Side-chain replacements in a minibinder against a LuxR family regulator

The starting design is a 72-residue minibinder that lays two helices against its target, a transcriptional regulator of the LuxR family. All structures and binding effects here are model predictions, and experiments might show something different.

Target sequence: MNYEELFVRLPVSCAVLYKRVIVECNALFCEMWRGTPDEIKGQSFAAFYSSVEEFELRGRRIAPILAEQGFYSDDWLMKRCDGENFWCRVNGATLDRSQPYDRVIWTFVDLSVAAAPGVSSSHRLTSREREVAKLLYEGCSSKDIARTLQISHRTVHIHRANLLKKFRVSSTVDLLKVLAI

Starting binder sequence: SEEDEAEMRRLTIQLIFYLAIITFLDYLEIRAQNSSAGDSAAKIAEYRRQKRKYKRKFAKVQDKSDAVLKRQ

Structure prediction before any mutation:
């Protein structure tokens, strides 16, 4: 079975990256990222970050994990082809731990449609925390967030405080910097 | 060698397959967490058991891949 047959049949969003460039992706990947194969294949994965700096910082953080463990999983705030931000669960596996970005297989779960109320894993945010973090990242005020989520200003401030605590930062400015990683 | 390349292709296909299963189980677990159904806890526990199983299978294949790469 070749890669193309495998990707067509997989029931998950999947891409193969070579030196952080998308060389293969399936239809579910294209649907999740709201792009065509022509827009996606051959592109640096940087295209799905808000800036090249964010892409580079995250790459430096993940490389030693892939080298040591061969596998990486986390929840990332990423950007679709149409510019919409979304929370995505990423699972990545390197095919060569000595050159961790030479060839990596990534799979994805869109948490905006799969989000659950309650506590995420030890490194992950609750559904409400993800919603608040995303809106903060987009530049929304606490008033706008309260209106959008139909919660009180007090509740927004509680979620913001929890985010600061979980990311071990003391300001929203620093929170936004960490969210970009 | 040609034999090592063929082995790497087979191992790569296995890694992709196991990673896809792990990811689909992630999706099912998240969806079950979203549900108020009375059997949600049982489903979540089962999905977590299956994820552990496939993570072990994945790690075993990755060890074989590492061994092939070391045989330069």
């Amino acid at each position: 079975m070749n890669y193309e047959e495998l990707f067509v049949r997989l029931p998950v969003s999947c891409a193969v990256l070579y030196k952080r460039v998308i060389v293969e992706c399936n239809a579910l990947f294209c649907e999740m990222w709201r792009g065509t194969p022509d827009e996606i294949k051959g592109q640096s994965f940087a295209a799905f970050y808000s800036s090249v700096e964010e892409f580079e910082l995250r790459g430096r953080r993940i490389a030693p994990i892939l080298a040591e463990q061969g596998f990486y999983s986390d929840d990332w705030l990423m950007k679709r082809c149409d510019g919409e931000n979304f929370w995505c669960r990423v699972n990545g596996a390197t095919l060569d731990r000595s050159q961790p970005y030479d060839r990596v297989i990534w799979t994805f779960v869109d948490l905006s449609v799969a989000a659950a109320p309650g506590v995420s894993s030890s490194h992950r945010l609750t559904s409400r925390e993800r919603e608040v973090a995303k809106l903060l990242y987009e530049g929304c005020s606490s008033k706008d967030i309260a209106r959008t989520l139909q919660i009180s200003h007090r509740t927004v401030h509680i979620h913001r405080a929890n985010l600061l605590k979980k990311f071990r930062v003391s300001s929203t400015v620093d929170l936004l910097k960490v969210l970009a990683i | 060698s040609e034999e090592d390349e063929a082995e790497m292709r087979r191992l790569t296909i296995q890694l992709i397959f196991y990673l896809a299963i792990i990811t689909f189980l992630d999706y099912l677990e998240i969806r079950a967490q979203n549900s108020s159904a009375g059997d949600s806890a049982a489903k979540i526990a089962e999905y977590r058991r299956q994820k552990r199983k496939y993570k072990r299978k994945f790690a075993k294949v990755q060890d074989k891949s590492d061994a092939v790469l070391k045989r330069q």

Helix 1 supplies most of the interface. Binder T12, I16, L19 and A20 cover a largely hydrophobic surface that includes target Y3, L6, L10, F71 and I105. Binder T23 and D26 make polar contacts with the target's strands, while Y27, I30 and N34 reach the stretch around target A114. Helix 2 runs from target F71 toward the loop carrying D96 and R97. Each round alters the parent sequence, meaning the best design so far.

Round 1 makes the replacement I30K in helix 1, where the isoleucine rests against target A114. Predicted affinity shows a large decline from the parent sequence. The lysine lies against target R89 and P117, and binder Y27 loses touch with target V109. Repulsion between lysine and arginine, both positive, is the likely cause.

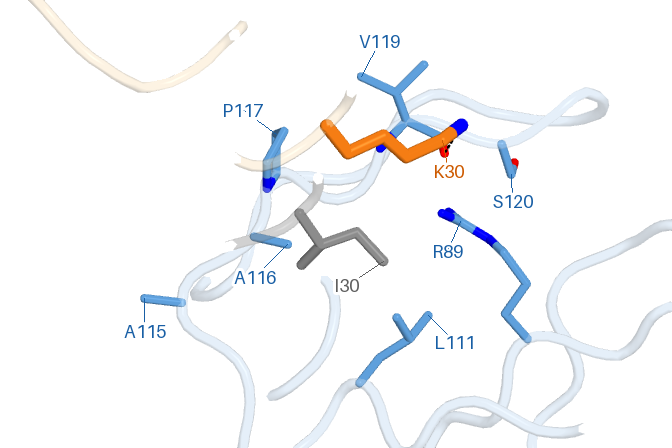
Binder I30K near target R89 and P117, with the old side chain gray, the new one orange and target residues blue. Only one of the repeated predictions is pictured each time, with dashes for its possible hydrogen bonds; the text follows the consensus of the predictions, so the two can differ.

Round 2 tries D66G in helix 2, where the aspartate forms a salt bridge with target R97. Looking at D66G, the computed binding verdict is unfavorable. Glycine makes no lasting contact with the target. The missing charge pair probably matters, and glycine's flexible backbone may also loosen the helix.

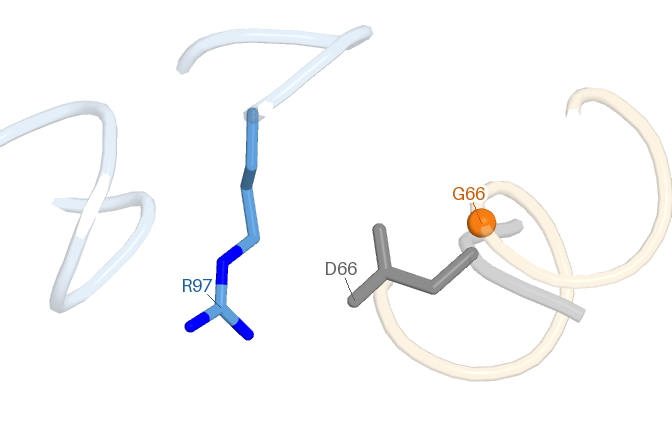
Binder D66G beside target R97.

Round 3 combines T12I+L19W+N34T+F58L. In the parent sequence, T12 touches target Y3 and L95, L19 sits among target F71, N91, I105 and T107, N34 hydrogen-bonds to the backbone of target A115, and F58 meets target F71 and A93. The modelled outcome for engagement of the target is a loss.

W19 extends to target G92 and A93 and bonds to the N91 backbone. However, I12 keeps only target L95, T34 keeps only A116, and L58 just grazes A93. The salt bridge from binder D26 to target R89 also disappears. The bulky tryptophan may shift the helix, but no single replacement can be blamed.

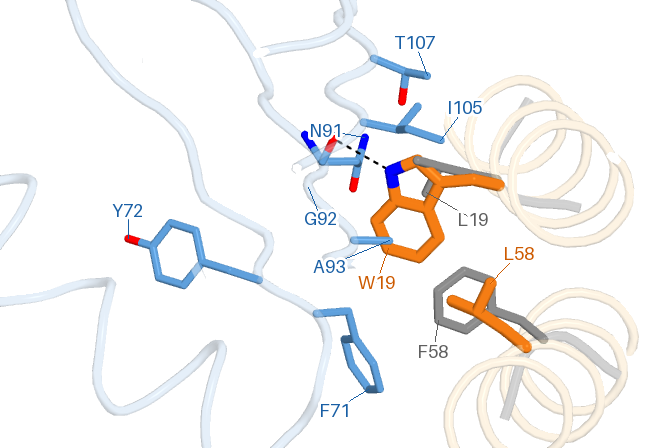
Binder L19W and F58L among target F71, N91, A93 and I105.

Round 4 tests T23I in helix 1. The threonine touches target V12 and T107 and hydrogen-bonds to the latter. In the T23I variant, the bond with the target is predicted to be far weaker than in the parent sequence. The binder cannot be placed reliably, so there are no new contacts to read. Isoleucine is larger and lacks a hydroxyl, which suggests that this site prefers a small hydrogen-bonding group.

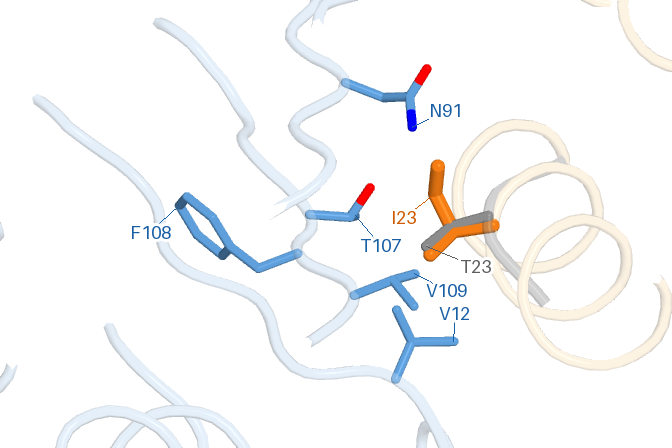
Binder T23I with target V12, N91 and T107.

Round 5 makes T12Y, at the helix 1 threonine lying against target Y3 and L95. The binder is expected to hold the target about as well as before. Tyrosine keeps both neighbors and adds target I105, so there seems to be room for a ring but little reward. The starting design remains the parent sequence.

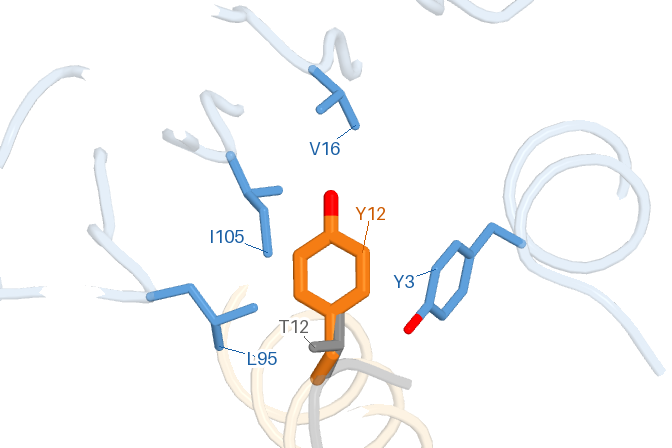
Binder T12Y with target Y3, L95 and I105.

Round 6 introduces N34H, where the asparagine touches target A115 and A116 and bonds to the A115 backbone. Predicted affinity improves over the parent sequence. Histidine gives up that hydrogen bond and lies against target A115 and V119, while binder I13 picks up target Y3. The ring may suit these small nonpolar loop residues, though the contacts do not establish this. N34H is carried forward.

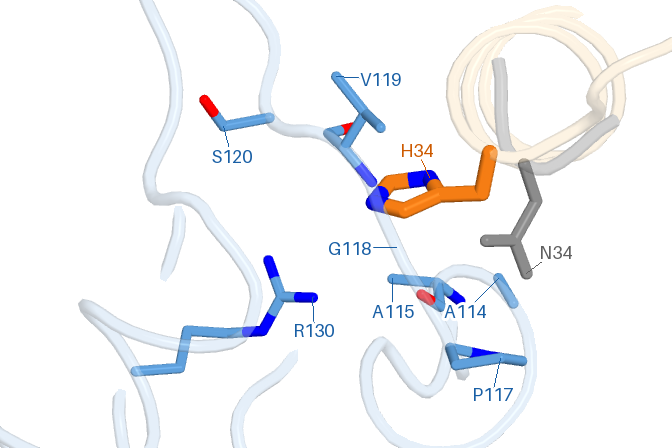
Binder N34H near target A114, A115 and V119.

Round 7 combines I13S+I16T+Y27M+L69E. Both isoleucines touch target Y3 and L6, with I16 also reaching I105. Binder Y27 meets target V109 and A114, and binder L69 meets target D96. For this set, the computed binding verdict is strongly unfavorable.

S13 only brushes its former partners, and T16 keeps its neighbors with a smaller, more polar side chain. M27 retains only target V109, and E69 has no stable contact, perhaps because target D96 repels it. Thinner hydrophobic packing is a plausible cause, although the individual effects cannot be separated.

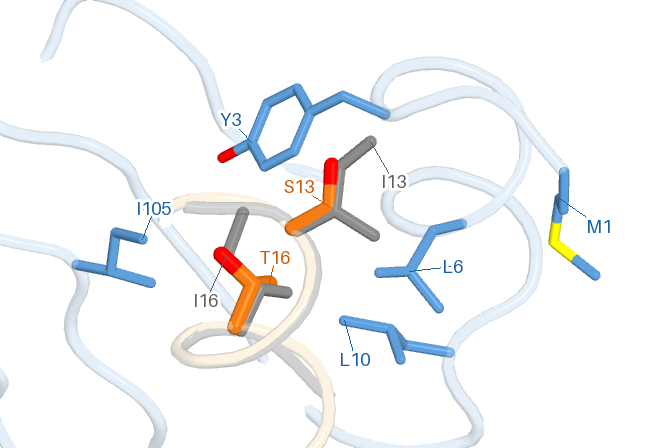
Binder I16T and I13S with target Y3, L6 and I105.

Round 8 tries T12I+F24Y+I30V+H34N, all in helix 1. Beforehand, T12 touches target Y3 and L95, F24 touches target V12, I30 meets target L111, A114 and A115, and H34 meets target A115 and V119. The predicted outcome for engagement is essentially no change. I12 and Y24 keep the same partners, V30 loses target A115, and N34 trades target V119 for a hydrogen bond to S127. The replacements may each be mild, or their effects may cancel. None is kept.

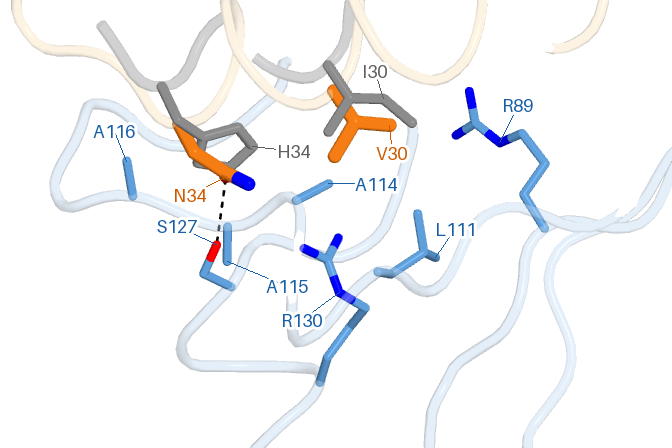
Binder H34N and I30V near target L111, A114, A115 and S127.

Round 9 makes M8F+L19Y+F24I+D66W. Binder M8 has no regular partner, L19 sits among target F71, N91, I105 and T107, F24 touches target V12, and D66 pairs with target R97. In this variant, modelled binding is far weaker than in the parent sequence. No dependable bound arrangement emerges. Crowding at position 19 and removal of the salt bridge would fit rounds 3 and 2, but neither is isolated here.

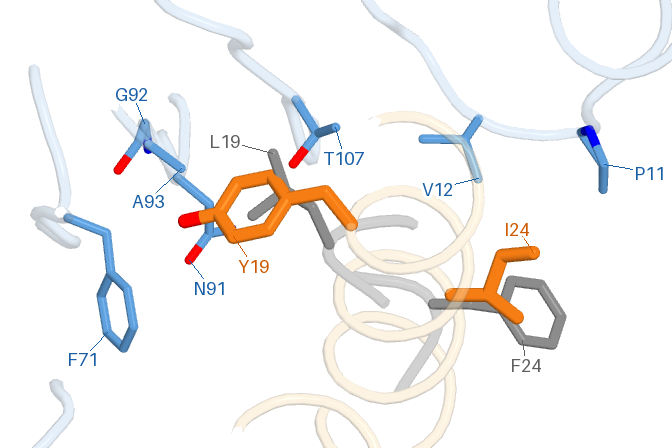
Binder L19Y and F24I with target V12, F71, N91 and T107.

Round 10 tests T23L, at the threonine that touches target V12 and hydrogen-bonds to target T107. The replacement is predicted to make the design bind far worse. Once more the binder's placement is uncertain. Leucine branches differently from isoleucine yet fares similarly, pointing to what they share: extra bulk and no hydroxyl.

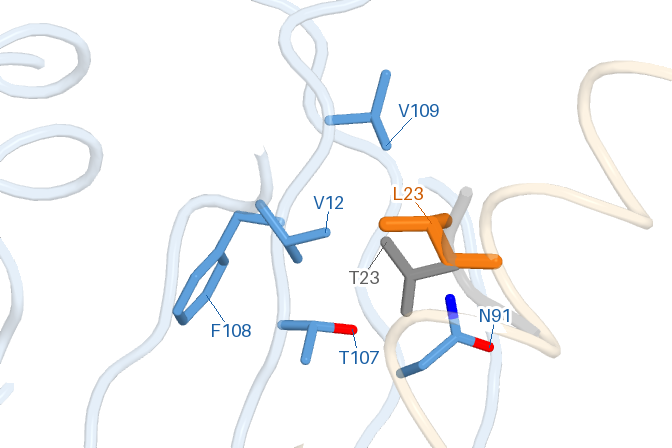
Binder T23L with target V12, N91 and T107.

Round 11 makes H34Y, where histidine lies against target A115 and V119. Computed affinity shows no real departure from the parent sequence. Tyrosine keeps A115 and lets go of V119, which suggests that the V119 contact is dispensable. Histidine stays.

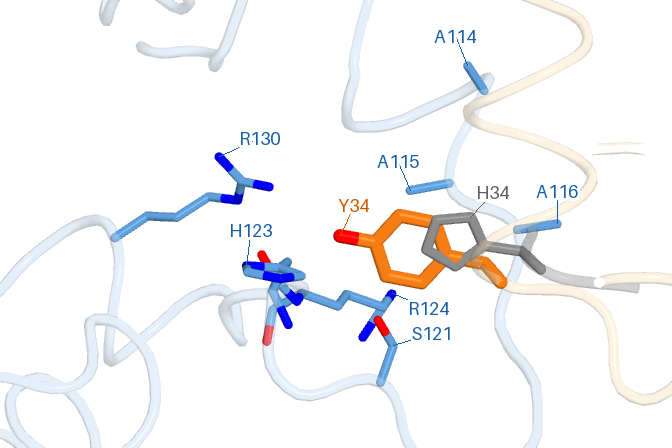
Binder H34Y near target A114, A115 and A116.

Round 12 introduces S65M in helix 2, where serine only skims target L95. Looking at S65M, the predicted binding verdict is favorable. Methionine settles against L95, and its longer nonpolar chain probably covers the leucine as serine cannot. Helix 1 contacts shift too: I16 reaches target F7, T12 and I13 meet target M1, and I13 leaves target Y3. S65M joins N34H in the parent sequence.

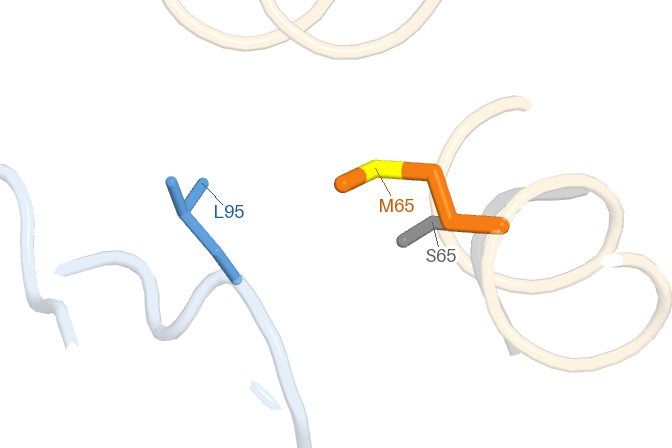
Binder S65M beside target L95.

Round 13 combines I16L+F17I+F24M+F58L. Binder I16 sits among target Y3, L6, F7 and I105, F17 has no persistent contact, F24 touches target V12, and F58 meets target F71 and A93. The modelled outcome for engagement of the target is an improvement.

L16 adds target L10 to its neighbors, I17 reaches target L6, and binder L15 takes over target L95 from T12. Meanwhile M24 only grazes target P11 and V12, and L58 keeps just A93. Fuller packing around the target's N-terminal helix may outweigh the lost aromatic contacts, but the credit belongs to the set. All four are carried forward.

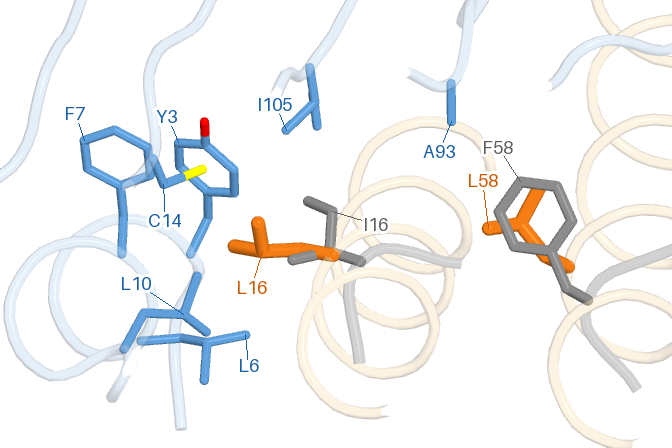
Binder I16L and F58L with target Y3, L6, F7, L10 and A93.

Round 14 tries H34M, where histidine now touches only target A115. In this variant, the bond with the target is expected to be about as strong as in the parent sequence. Methionine makes the same contact, so a ring appears unnecessary. The parent sequence is unchanged.

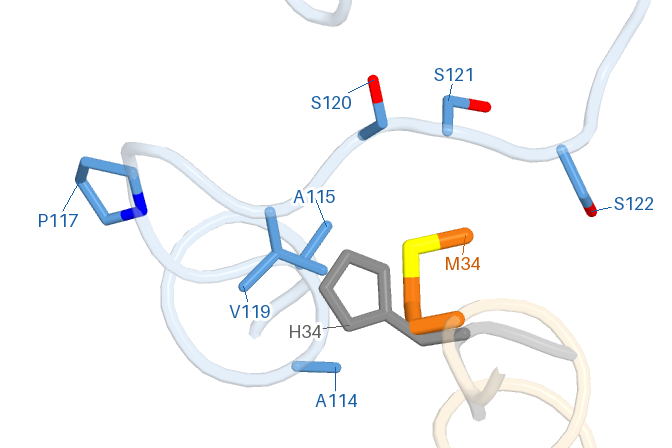
Binder H34M near target A114, A115 and P117.

Round 15 makes D63N in helix 2, where the aspartate has a salt bridge to target R97. The design is predicted to bind much as before. Asparagine hydrogen-bonds to the same arginine, and that may suffice while binder D66 still offers a negative charge nearby. D63 is retained.

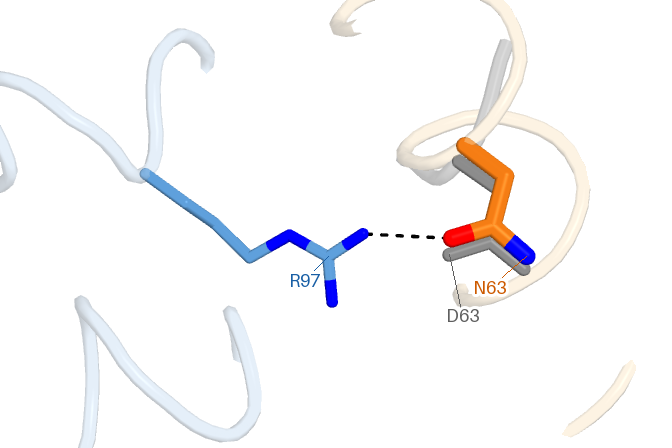
Binder D63N beside target R97.

Round 16 tests H34N alone, returning the starting residue to a position that touches target A115. Predicted affinity shows no clear departure from the parent sequence. Asparagine bonds to the backbone of target A114, while binder Y27 loses contact with that alanine. Histidine stays, but its advantage in round 6 does not reappear in this background, and the contacts do not explain why.

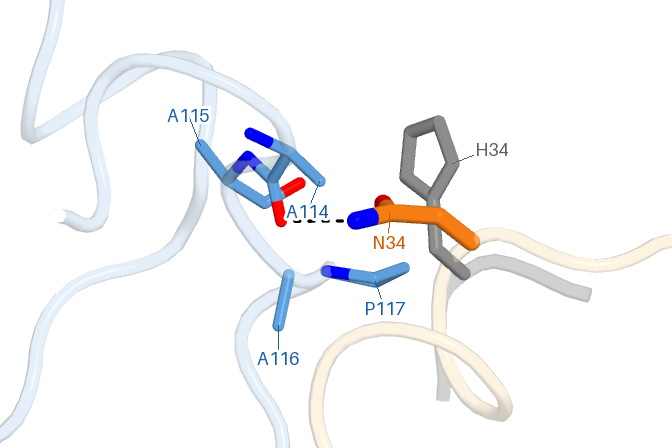
Binder H34N near target A114, A115 and A116.

Round 17 applies T23L to the current parent sequence, where threonine touches target V12 and hydrogen-bonds to target N91 and T107. The computed binding verdict is unfavorable, though less severely than in round 10. This time leucine finds a place against target V12, T107, F108 and V109, without the hydrogen bonds. Wider nonpolar contact apparently does not repay their loss, and T23 stays.

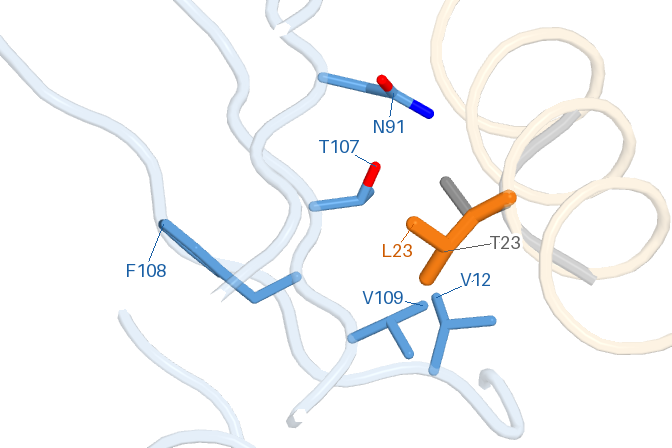
Binder T23L among target V12, N91, T107, F108 and V109.

The best design overall comes from round 13 and carries I16L+F17I+F24M+N34H+F58L+S65M. It is predicted to bind far better than the start, and its interface is modelled with confidence.

Final binder sequence: SEEDEAEMRRLTIQLLIYLAIITMLDYLEIRAQHSSAGDSAAKIAEYRRQKRKYKRKLAKVQDKMDAVLKRQ

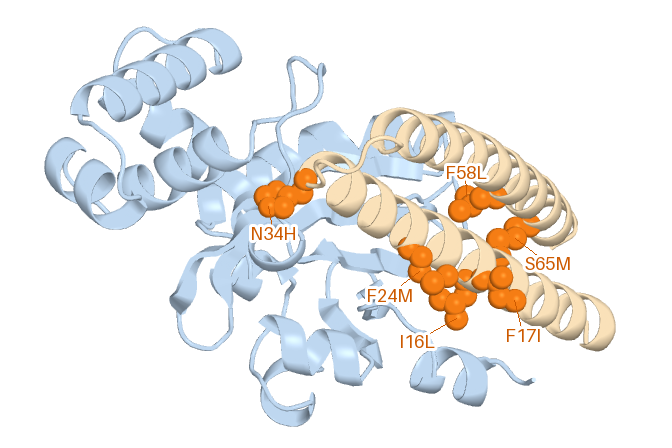
The final complex, with the target pale blue, the binder pale orange and side chains that differ from the start as orange spheres.

The predictions favor a hydrophobic face on helix 1 with a small polar residue set into it. Binder positions 13, 16 and 17 suit aliphatic side chains against the target surface formed by Y3, L6, F7 and L10, and leucine at 19 fits the strands around target F71 and I105, although this evidence comes from combined replacements. Threonine at 23 has the clearest support, bonding to target N91 and T107, with binder D26 pairing with target R89 nearby. On helix 2, the predictions favor methionine at 65 against target L95 and aspartate at 66 opposite target R97.

Binder positions 12 and 34 accept several side chains, and 63 tolerates a neutral amide. The changes to avoid, by these predictions, are a larger nonpolar residue at 23, a positive charge at 30 beside target R89, and glycine at 66. Large aromatics at 19 and small polar residues at 13 and 16 also deserve caution, since they appear only in combinations predicted to bind worse.